The target is a DEK-C domain-containing protein from Agaricomycetidae.

Target sequence: MPMPVGGGGFDVGGGGPSDAELEGAVQDVLRNADLNTVTKREVRRTLEERFGMDLMSRKATINAVIDMVLLSQ

Starting antibody Fv, numbered sequentially along each chain: VH: QVQLVQSGAEVKKPGASVKLSCKASGFNSGIRPISWVRQAPGQGLEWMGEIISVLDRINYAQKFQGRVTITADTSTSTAYMELSSLRSEDTAVYYCARTKPEIVGDKINAYIPGFDSWGQGTLVTVSS VL: DIQMTQSPSSLSASVGDKVTITCHASQGISNYLAWYQQKPGKAPKPLIYAASNLQSGVPSRFSGGGSGADYTLTISSLQPEDFATYYCQQTYSLPWTFGQGTKVEIK

Predicted starting complex, target first:
């Protein structure tokens, strides 16, 4: 697994972003997206660019975060 | 489902400001764009702007940029619209309106369903 | 900005008539179009979204059609409660814009 960018103080218990970091990043991506056309795959791809790593193993988690942000009560 | 309840009618003088509220209720009050749409007497509908509070996302129609401020208080499920430097042309009924995202497969479709819920409207009268 | 032009601006019709209202967008909008009914003193009532989908509780005499830049709202048999003003609205891109309205009056 690639190392996290910047060697920051993140918990590296999987070599990638935490669920909380993913939630914040999803919100950032959606803040500027065309909300009529954006897809979950495009959100994931943008997250991969942001974190500099493959996030395919986190696909289900990312999709759940997107749904939570969009459909939360 | 979702009900939008707006604040009461206002009478203002030219040059003043008005701040209107729109409280969302019902079980589906999560992320949904909340828009403000006005209607001058005998005229059509005019979109003013929107907020998606969970995203800190705000968009204004160019005509109102600089005079309109839209905010939200998530703890009370209330959106606000403040219009400054009022003129007689601002006399109108002001509606809040909300969309429901329609997730179809991989697409999010936040606006395609249109405004499925409307508040009752707030009359703002601007007169000397 | 996408301009929405409705035709006609007003019409007179009798109960039982078929009424067709058109809405022209200044560009293609991919069926991202809603229709609303408004009666005096009331908020707009959603009728149709995505060009042809009836909102819940809307009578089946209402239907929507069209594609690209040109859309229609049809009332197959006008009823007394249908005398109102009708608005189209595009949901394709910001800023959201409405047609100027079509007033349907009793003849």
């Amino acid at each position: 697994m690639p190392m996290p960018v910047g060697g920051g103080g993140f918990d590296v218990g999987g070599g990638g972003p935490s669920d909380a970091e993913l939630e914040g990043a999803v919100q950032d991506v959606l803040r500027n997206a065309d909300l009529n056309t954006v897809t979950k795959r495009e959100v994931r791809r943008t997250l991969e660019e942001r974190f500099g790593m493959d996030l395919m193993s986190r696909k289900a988690t990312i999709n759940a975060v997107i749904d939570m942000v969009l459909l939360s009560q | 489902q979702v009900q939008l309840v707006q604040s009461g009618a206002e009478v203002k003088k030219p040059g003043a400001s008005v701040k209107l509220s729109c409280k969302a209720s019902g079980f589906n009050s999560g992320i949904r764009p909340i828009s403000w749409v006005r209607q001058a007497p005998g005229q059509g509908l005019e979109w003013m702007g929107e907020i998606i509070s969970v995203l800190d996302r705000i968009n204004y129609a160019q005509k109102f940029q600089g005079r309109v401020t839209i905010t939200a208080d998530t703890s009370t499920s209330t959106a606000y619209m403040e219009l400054s430097s009022l003129r007689s042309e601002d006399t109108a009924v002001y509606y809040c309106a909300r969309t429901k995202p329609e997730i179809v497969g991989d697409k999010i479709n936040a606006y395609i369903p249109g405004f499925d819920s409307w508040g009752q409207g707030t009359l703002v009268t601007v007169s000397s | 900005d996408i301009q929405m032009t409705q035709s006609p601006s007003s019409l007179s019709a009798s109960v039982g008539d078929k009424v067709t209202i058109t809405c022209h967008a200044s560009q293609g909008i991919s069926n991202y179009l809603a229709w609303y009914q408004q009666k005096p003193g009331k908020a707009p009532k959603p009728l149709i979204y995505a060009a042809s989908n009836l909102q819940s509780g809307v009578p089946s005499r209402f239907s929507g059609g069209g594609s690209g830049a040109d859309y229609t709202l049809t009332i197959s048999s006008l009823q007394p409660e249908d005398f109102a003003t009708y608005y189209c609205q595009q949901t394709y891109s910001l800023p959201w814009t409405f047609g100027q309205g079509t007033k349907v009056e009793i003849k």

All structures and outcomes here were computed rather than measured, with binding predicted from a model's score for the interface.

## Trial 1: VH A110K

VH A110, in CDR-H3, lay against target L35 and shared a backbone hydrogen bond with it. Changing it to lysine gave a design that was inferior by the score, so the parent sequence, the best design so far, stayed in place. The model could not place the variant reliably. A long, charged side chain probably fit poorly where the two backbones came so close.

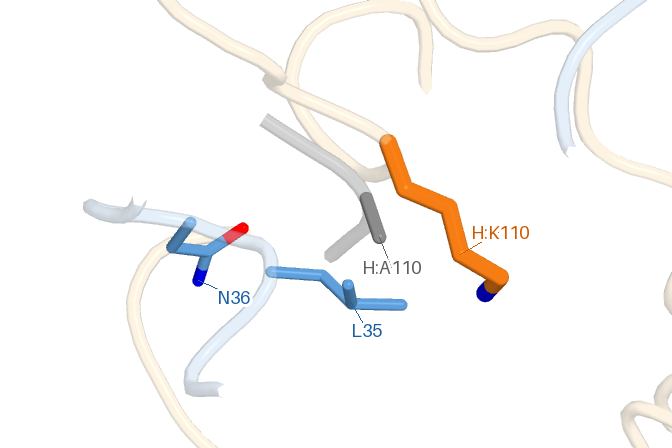
VH A110K beside target L35 and N36, with the old side chain in gray, the new one in orange and target residues in blue. These views use one predicted model apiece and draw its polar contacts as dashes; the text follows the consensus of the predictions, so the two can differ.

## Trial 2: VH R57Q + D106H

VH R57, in CDR-H2, hydrogen-bonded to the backbone of target L30, R31 and A33 and rested on R31 and L35. VH D106, in CDR-H3, touched target T39 and K40 and hydrogen-bonded to the backbone of K40 and R41.

By the score, the pair was far inferior and was dropped. No dependable bound structure emerged. Aspartate suits backbone NH groups and basic neighbors, so its loss may have mattered, but the two changes could not be separated.

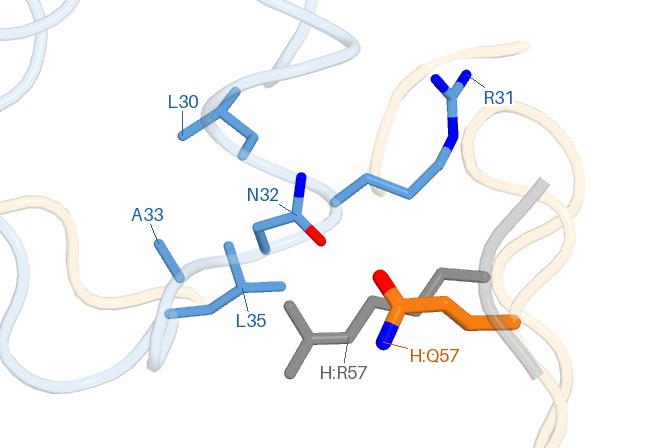
VH R57Q near target L30, R31, A33 and L35.

## Trial 3: VH D56N + Y111L

VH D56, in CDR-H2, only grazed target R31. VH Y111, in CDR-H3, packed against target L35 and N36, and its backbone hydrogen-bonded to N36.

The score rated this variant inferior to the parent sequence, which was kept. VH N56 remained peripheral, while VH L111 just brushed N36. Losing the broad aromatic ring was the likelier cause, although the lost charge near R31 may have contributed.

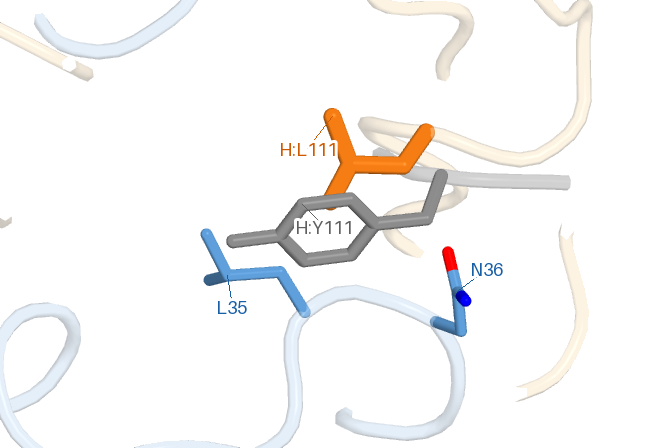
VH Y111L next to target L35 and N36.

## Trial 4: VH N109M

VH N109, in CDR-H3, met the target through a hydrogen bond between its backbone and that of L35. Methionine left the score about level, and the parent sequence stood. VH M109 made only glancing contact with target L35 and N36, without that bond, suggesting that this position contributed little.

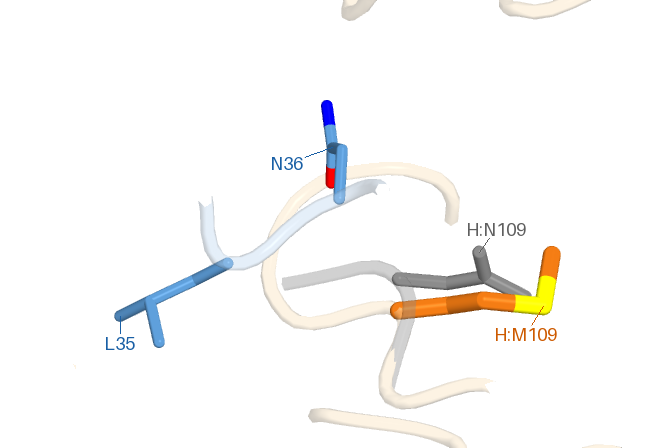
VH N109M near target L35 and N36.

## Trial 5: VH I31F + I52F

VH I31, in CDR-H1, sat on V69 and L70 in a target helix. VH I52, in CDR-H2, scarcely reached target L35.

Together the changes proved far superior by the score and formed the new parent sequence. VH F31 spread over target M68, V69 and S72, while VH F52 bridged L35 and L70. VH F27, L55 and I108 also gained contacts, though VH L55 left target R31 and VH N109 lost its backbone bond. The larger rings probably covered this hydrophobic surface more fully, but neither was tested alone.

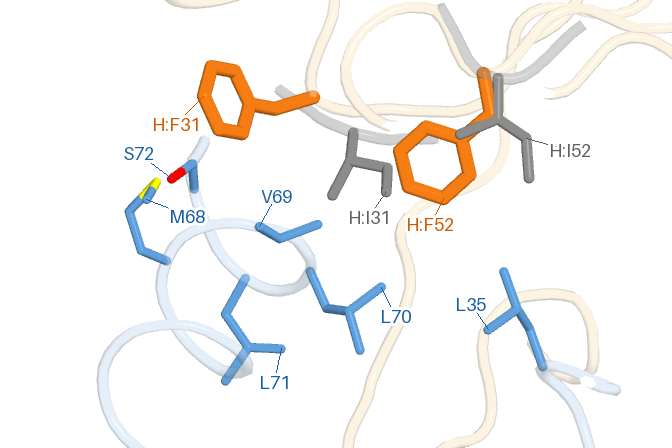
VH I31F + I52F with target L35, M68, V69, L70 and S72.

## Trial 6: VH K100E + VL W96K

Both residues were marginal contacts: VH K100, in CDR-H3, with target Q73, and VL W96, in CDR-L3, with target N36.

This combination was far inferior by the score and was discarded. VH E100 skimmed target L71, VL K96 had no stable contact, and VH F27, F31 and K107 each lost one, while other contacts formed. These shifts did not clearly explain so large a drop. Tryptophan at this position often packs between VH and VL, so lysine may have unsettled the loops.

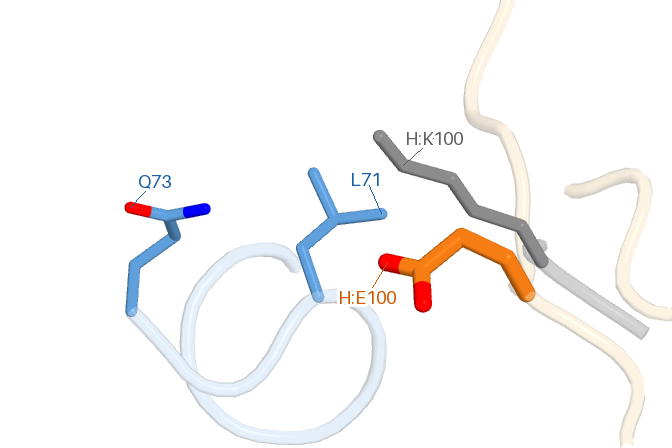
VH K100E near target L71 and Q73.

## Trial 7: VH N28T + D106S

VH N28, in CDR-H1, leaned on target Q73. VH D106 touched target T39 and K40 and bonded to the backbone of K40 and R41.

The variant scored as inferior, leaving the parent sequence unchanged. VH T28 formed a backbone bond with Q73, but VH S106 kept only the backbone bond with K40. As in trial 2, removing the acid beside two basic residues was a plausible cost, though again it was not isolated.

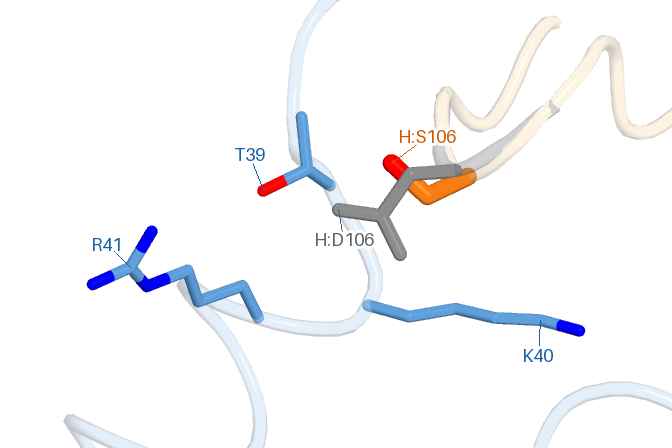
VH D106S alongside target T39, K40 and R41.

## Trial 8: VH F52E + K107R

VH F52 spanned target L35 and L70, and VH K107, in CDR-H3, lay against target T37.

The score placed the result far below the parent sequence, and this inferior pair was set aside. VH E52 held no lasting contact, and VH R107 only skirted target N36 through T39. VH F31 shifted from M68 and S72 toward L35 and L70. A carboxylate is a poor partner for two leucines, making F52E the likelier cause.

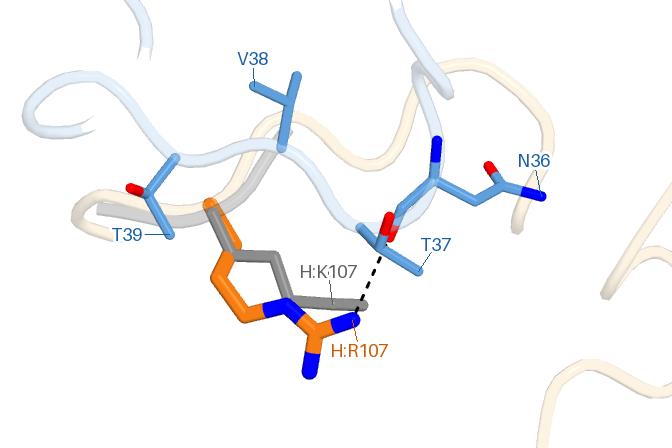
VH K107R near target N36, T37, V38 and T39.

## Trial 9: VH I108Y

VH I108, in CDR-H3, nestled among target L35, V38, I66 and L70 and shared a backbone bond with V38. Tyrosine was inferior by the score and was not kept.

The ring reached target K40 and L71 and hydrogen-bonded to D67, but left L35. Meanwhile, VH I103 lost its packing on K40 and L70, and VH D106 lost its backbone bond with K40. The bulkier residue apparently gained contacts by displacing its neighbors.

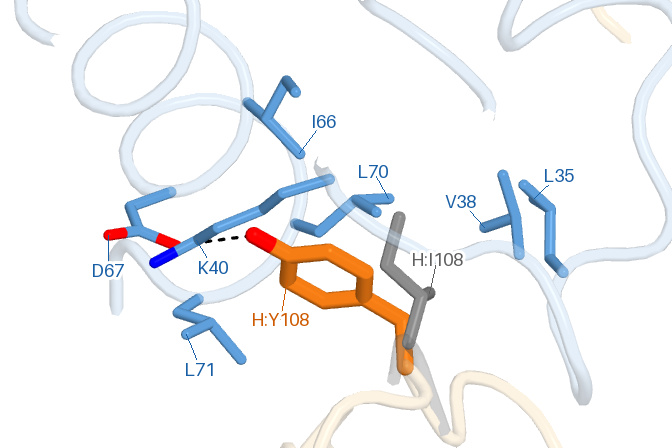
VH I108Y among target L35, V38, K40, I66, D67, L70 and L71.

## Trial 10: VL T91S

VL T91, in CDR-L3, hydrogen-bonded to target N36 through its backbone. Serine was about equivalent by the score, so threonine stayed. The bond survived, as expected for one that needed no side chain, and gains and losses elsewhere seemed to cancel.

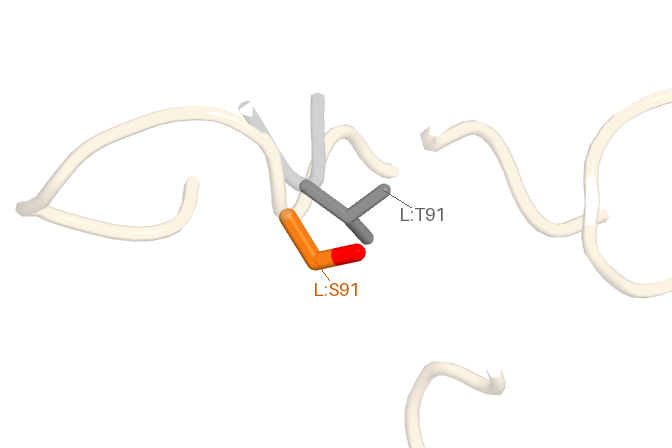
VL T91S, with no target residue near enough to be drawn.

## Trial 11: VH D56E + Y111R

VH D56 lay at the fringe of target R31, while VH Y111 covered target L35 and N36 and made a backbone bond to N36.

Judged by the score, the variant was far inferior, and the parent sequence was retained. VH E56 formed a salt bridge with R31, but VH R111 hardly met L35 or N36, and VH D106 and K107 lost contacts. Read with trial 3, this suggested that the tyrosine mattered more than a new ion pair could repay.

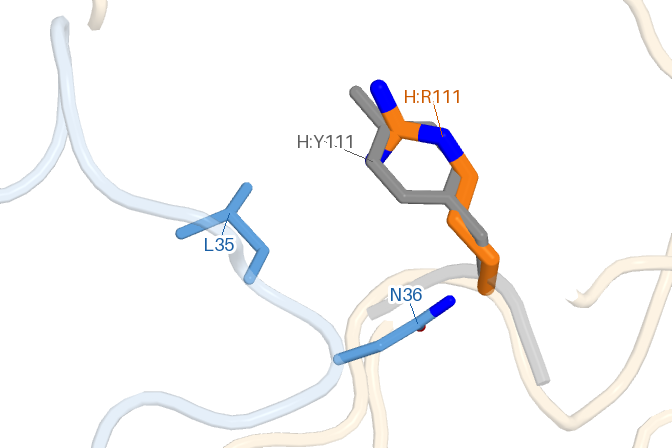
VH Y111R beside target L35 and N36.

## Trial 12: VH I112L

VH I112, in CDR-H3, touched target N36 and hydrogen-bonded to it through the backbone. The leucine variant was superior by the score and became the parent sequence.

VH L112 itself made little contact with N36. However, VL Y32 now packed against N36 and bonded to its backbone, and VH R32 bonded to the backbone of target S72. The benefit may have been indirect, although similar VL Y32 contacts had appeared in trials 6 and 10 without a gain.

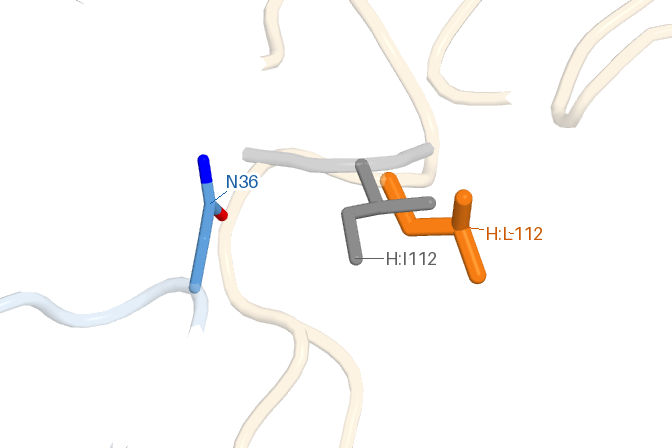
VH I112L next to target N36.

## Trial 13: VH R32H

VH R32, in CDR-H1, hydrogen-bonded to the backbone of target S72. Histidine came out superior by the score and was carried forward.

VH H32 kept that bond, and VH N28 gained a backbone bond with target Q73, while VH D56 and R57 lost packing on target R31. The compact ring may have let CDR-H1 settle better against the target's C-terminus.

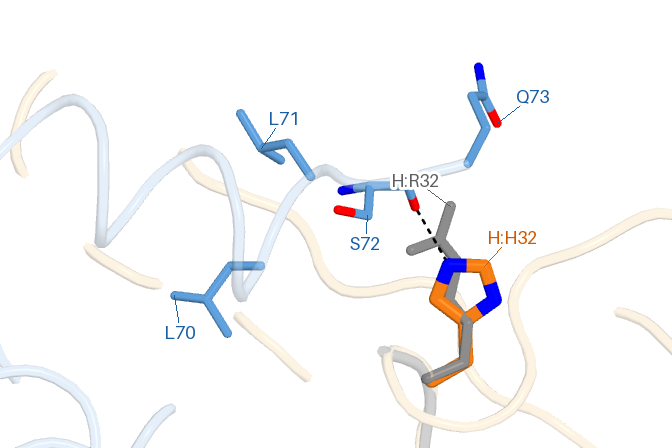
VH R32H near target L70, L71, S72 and Q73.

## Trial 14: VH D56E + N109S

By now, VH D56 hydrogen-bonded to target R31 through its backbone, and VH N109 only brushed target L35 and N36.

The score found the pair superior, and both changes entered the parent sequence. VH E56 packed against R31 and formed a salt bridge with it, VH R57 regained its packing there, and VH S109 stayed peripheral. Glutamate's extra reach was the probable benefit, though it was not isolated. That reading pointed further toward Y111R as the problem in trial 11.

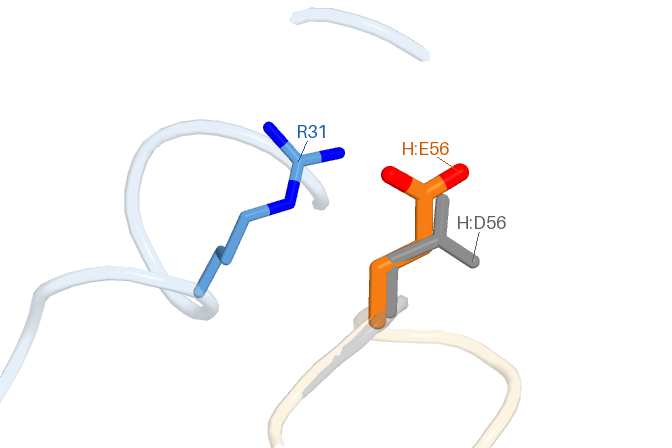
VH D56E beside target R31.

## Trial 15: VH R57S

VH R57 bonded to the backbone of target L30, R31 and A33 and packed against R31 and L35. With serine the score was essentially unchanged, and arginine was retained.

VH S57 had no persistent target contact, and VH L55 replaced VH E56 in packing on R31. Arginine's bonds may have been offset by the cost of holding a flexible, charged side chain near another arginine. This also made D106H the stronger suspect in trial 2, though the parent sequence and substitution differed.

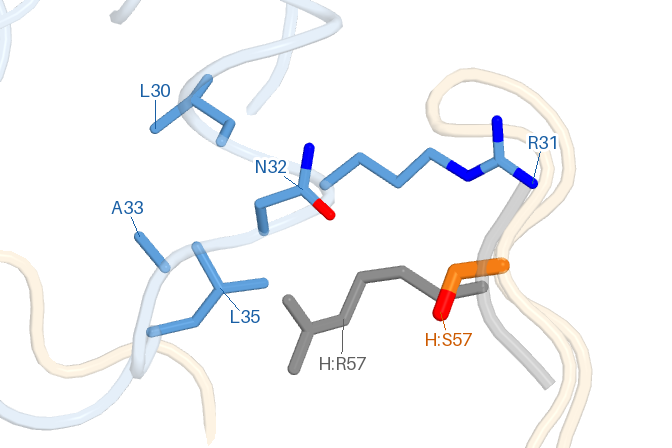
VH R57S near target L30, R31, A33 and L35.

## The resulting design

The best design came from trial 14 and carried VH I31F + R32H + I52F + D56E + N109S + I112L. It was far superior to the start by the score, and its interface was predicted with confidence.

Final sequence: VH: QVQLVQSGAEVKKPGASVKLSCKASGFNSGFHPISWVRQAPGQGLEWMGEIFSVLERINYAQKFQGRVTITADTSTSTAYMELSSLRSEDTAVYYCARTKPEIVGDKISAYLPGFDSWGQGTLVTVSS VL: DIQMTQSPSSLSASVGDKVTITCHASQGISNYLAWYQQKPGKAPKPLIYAASNLQSGVPSRFSGGGSGADYTLTISSLQPEDFATYYCQQTYSLPWTFGQGTKVEIK

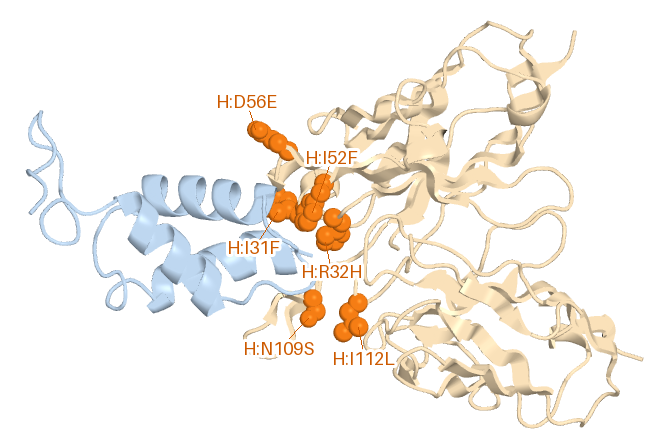
The whole final complex, with the target in pale blue, the binder in pale orange and side chains that differ from the start as orange spheres.

The predictions favored hydrophobic coverage of the target surface formed by L35, V38, I66 and M68 through L71. Phenylalanines at VH 31 and 52 together gave the largest gain, while VH 108 suited isoleucine better than bulky tyrosine. Along the target's L35 to T39 loop, they favored backbone hydrogen bonds, a small alanine at VH 110, an aromatic tyrosine at VH 111 and leucine just behind it at VH 112.

At the polar edges, the preferred designs had aspartate at VH 106 by target K40 and R41, glutamate at VH 56 reaching R31, and histidine at VH 32 against S72. The evidence for VH 56, 106 and 111 came only from paired changes. VH 57, VH 109 and VL 91 tolerated the single substitutions tried.

The predictions argued against placing charge against the target's leucines, crowding CDR-H3 and, less certainly, replacing VL W96 with lysine.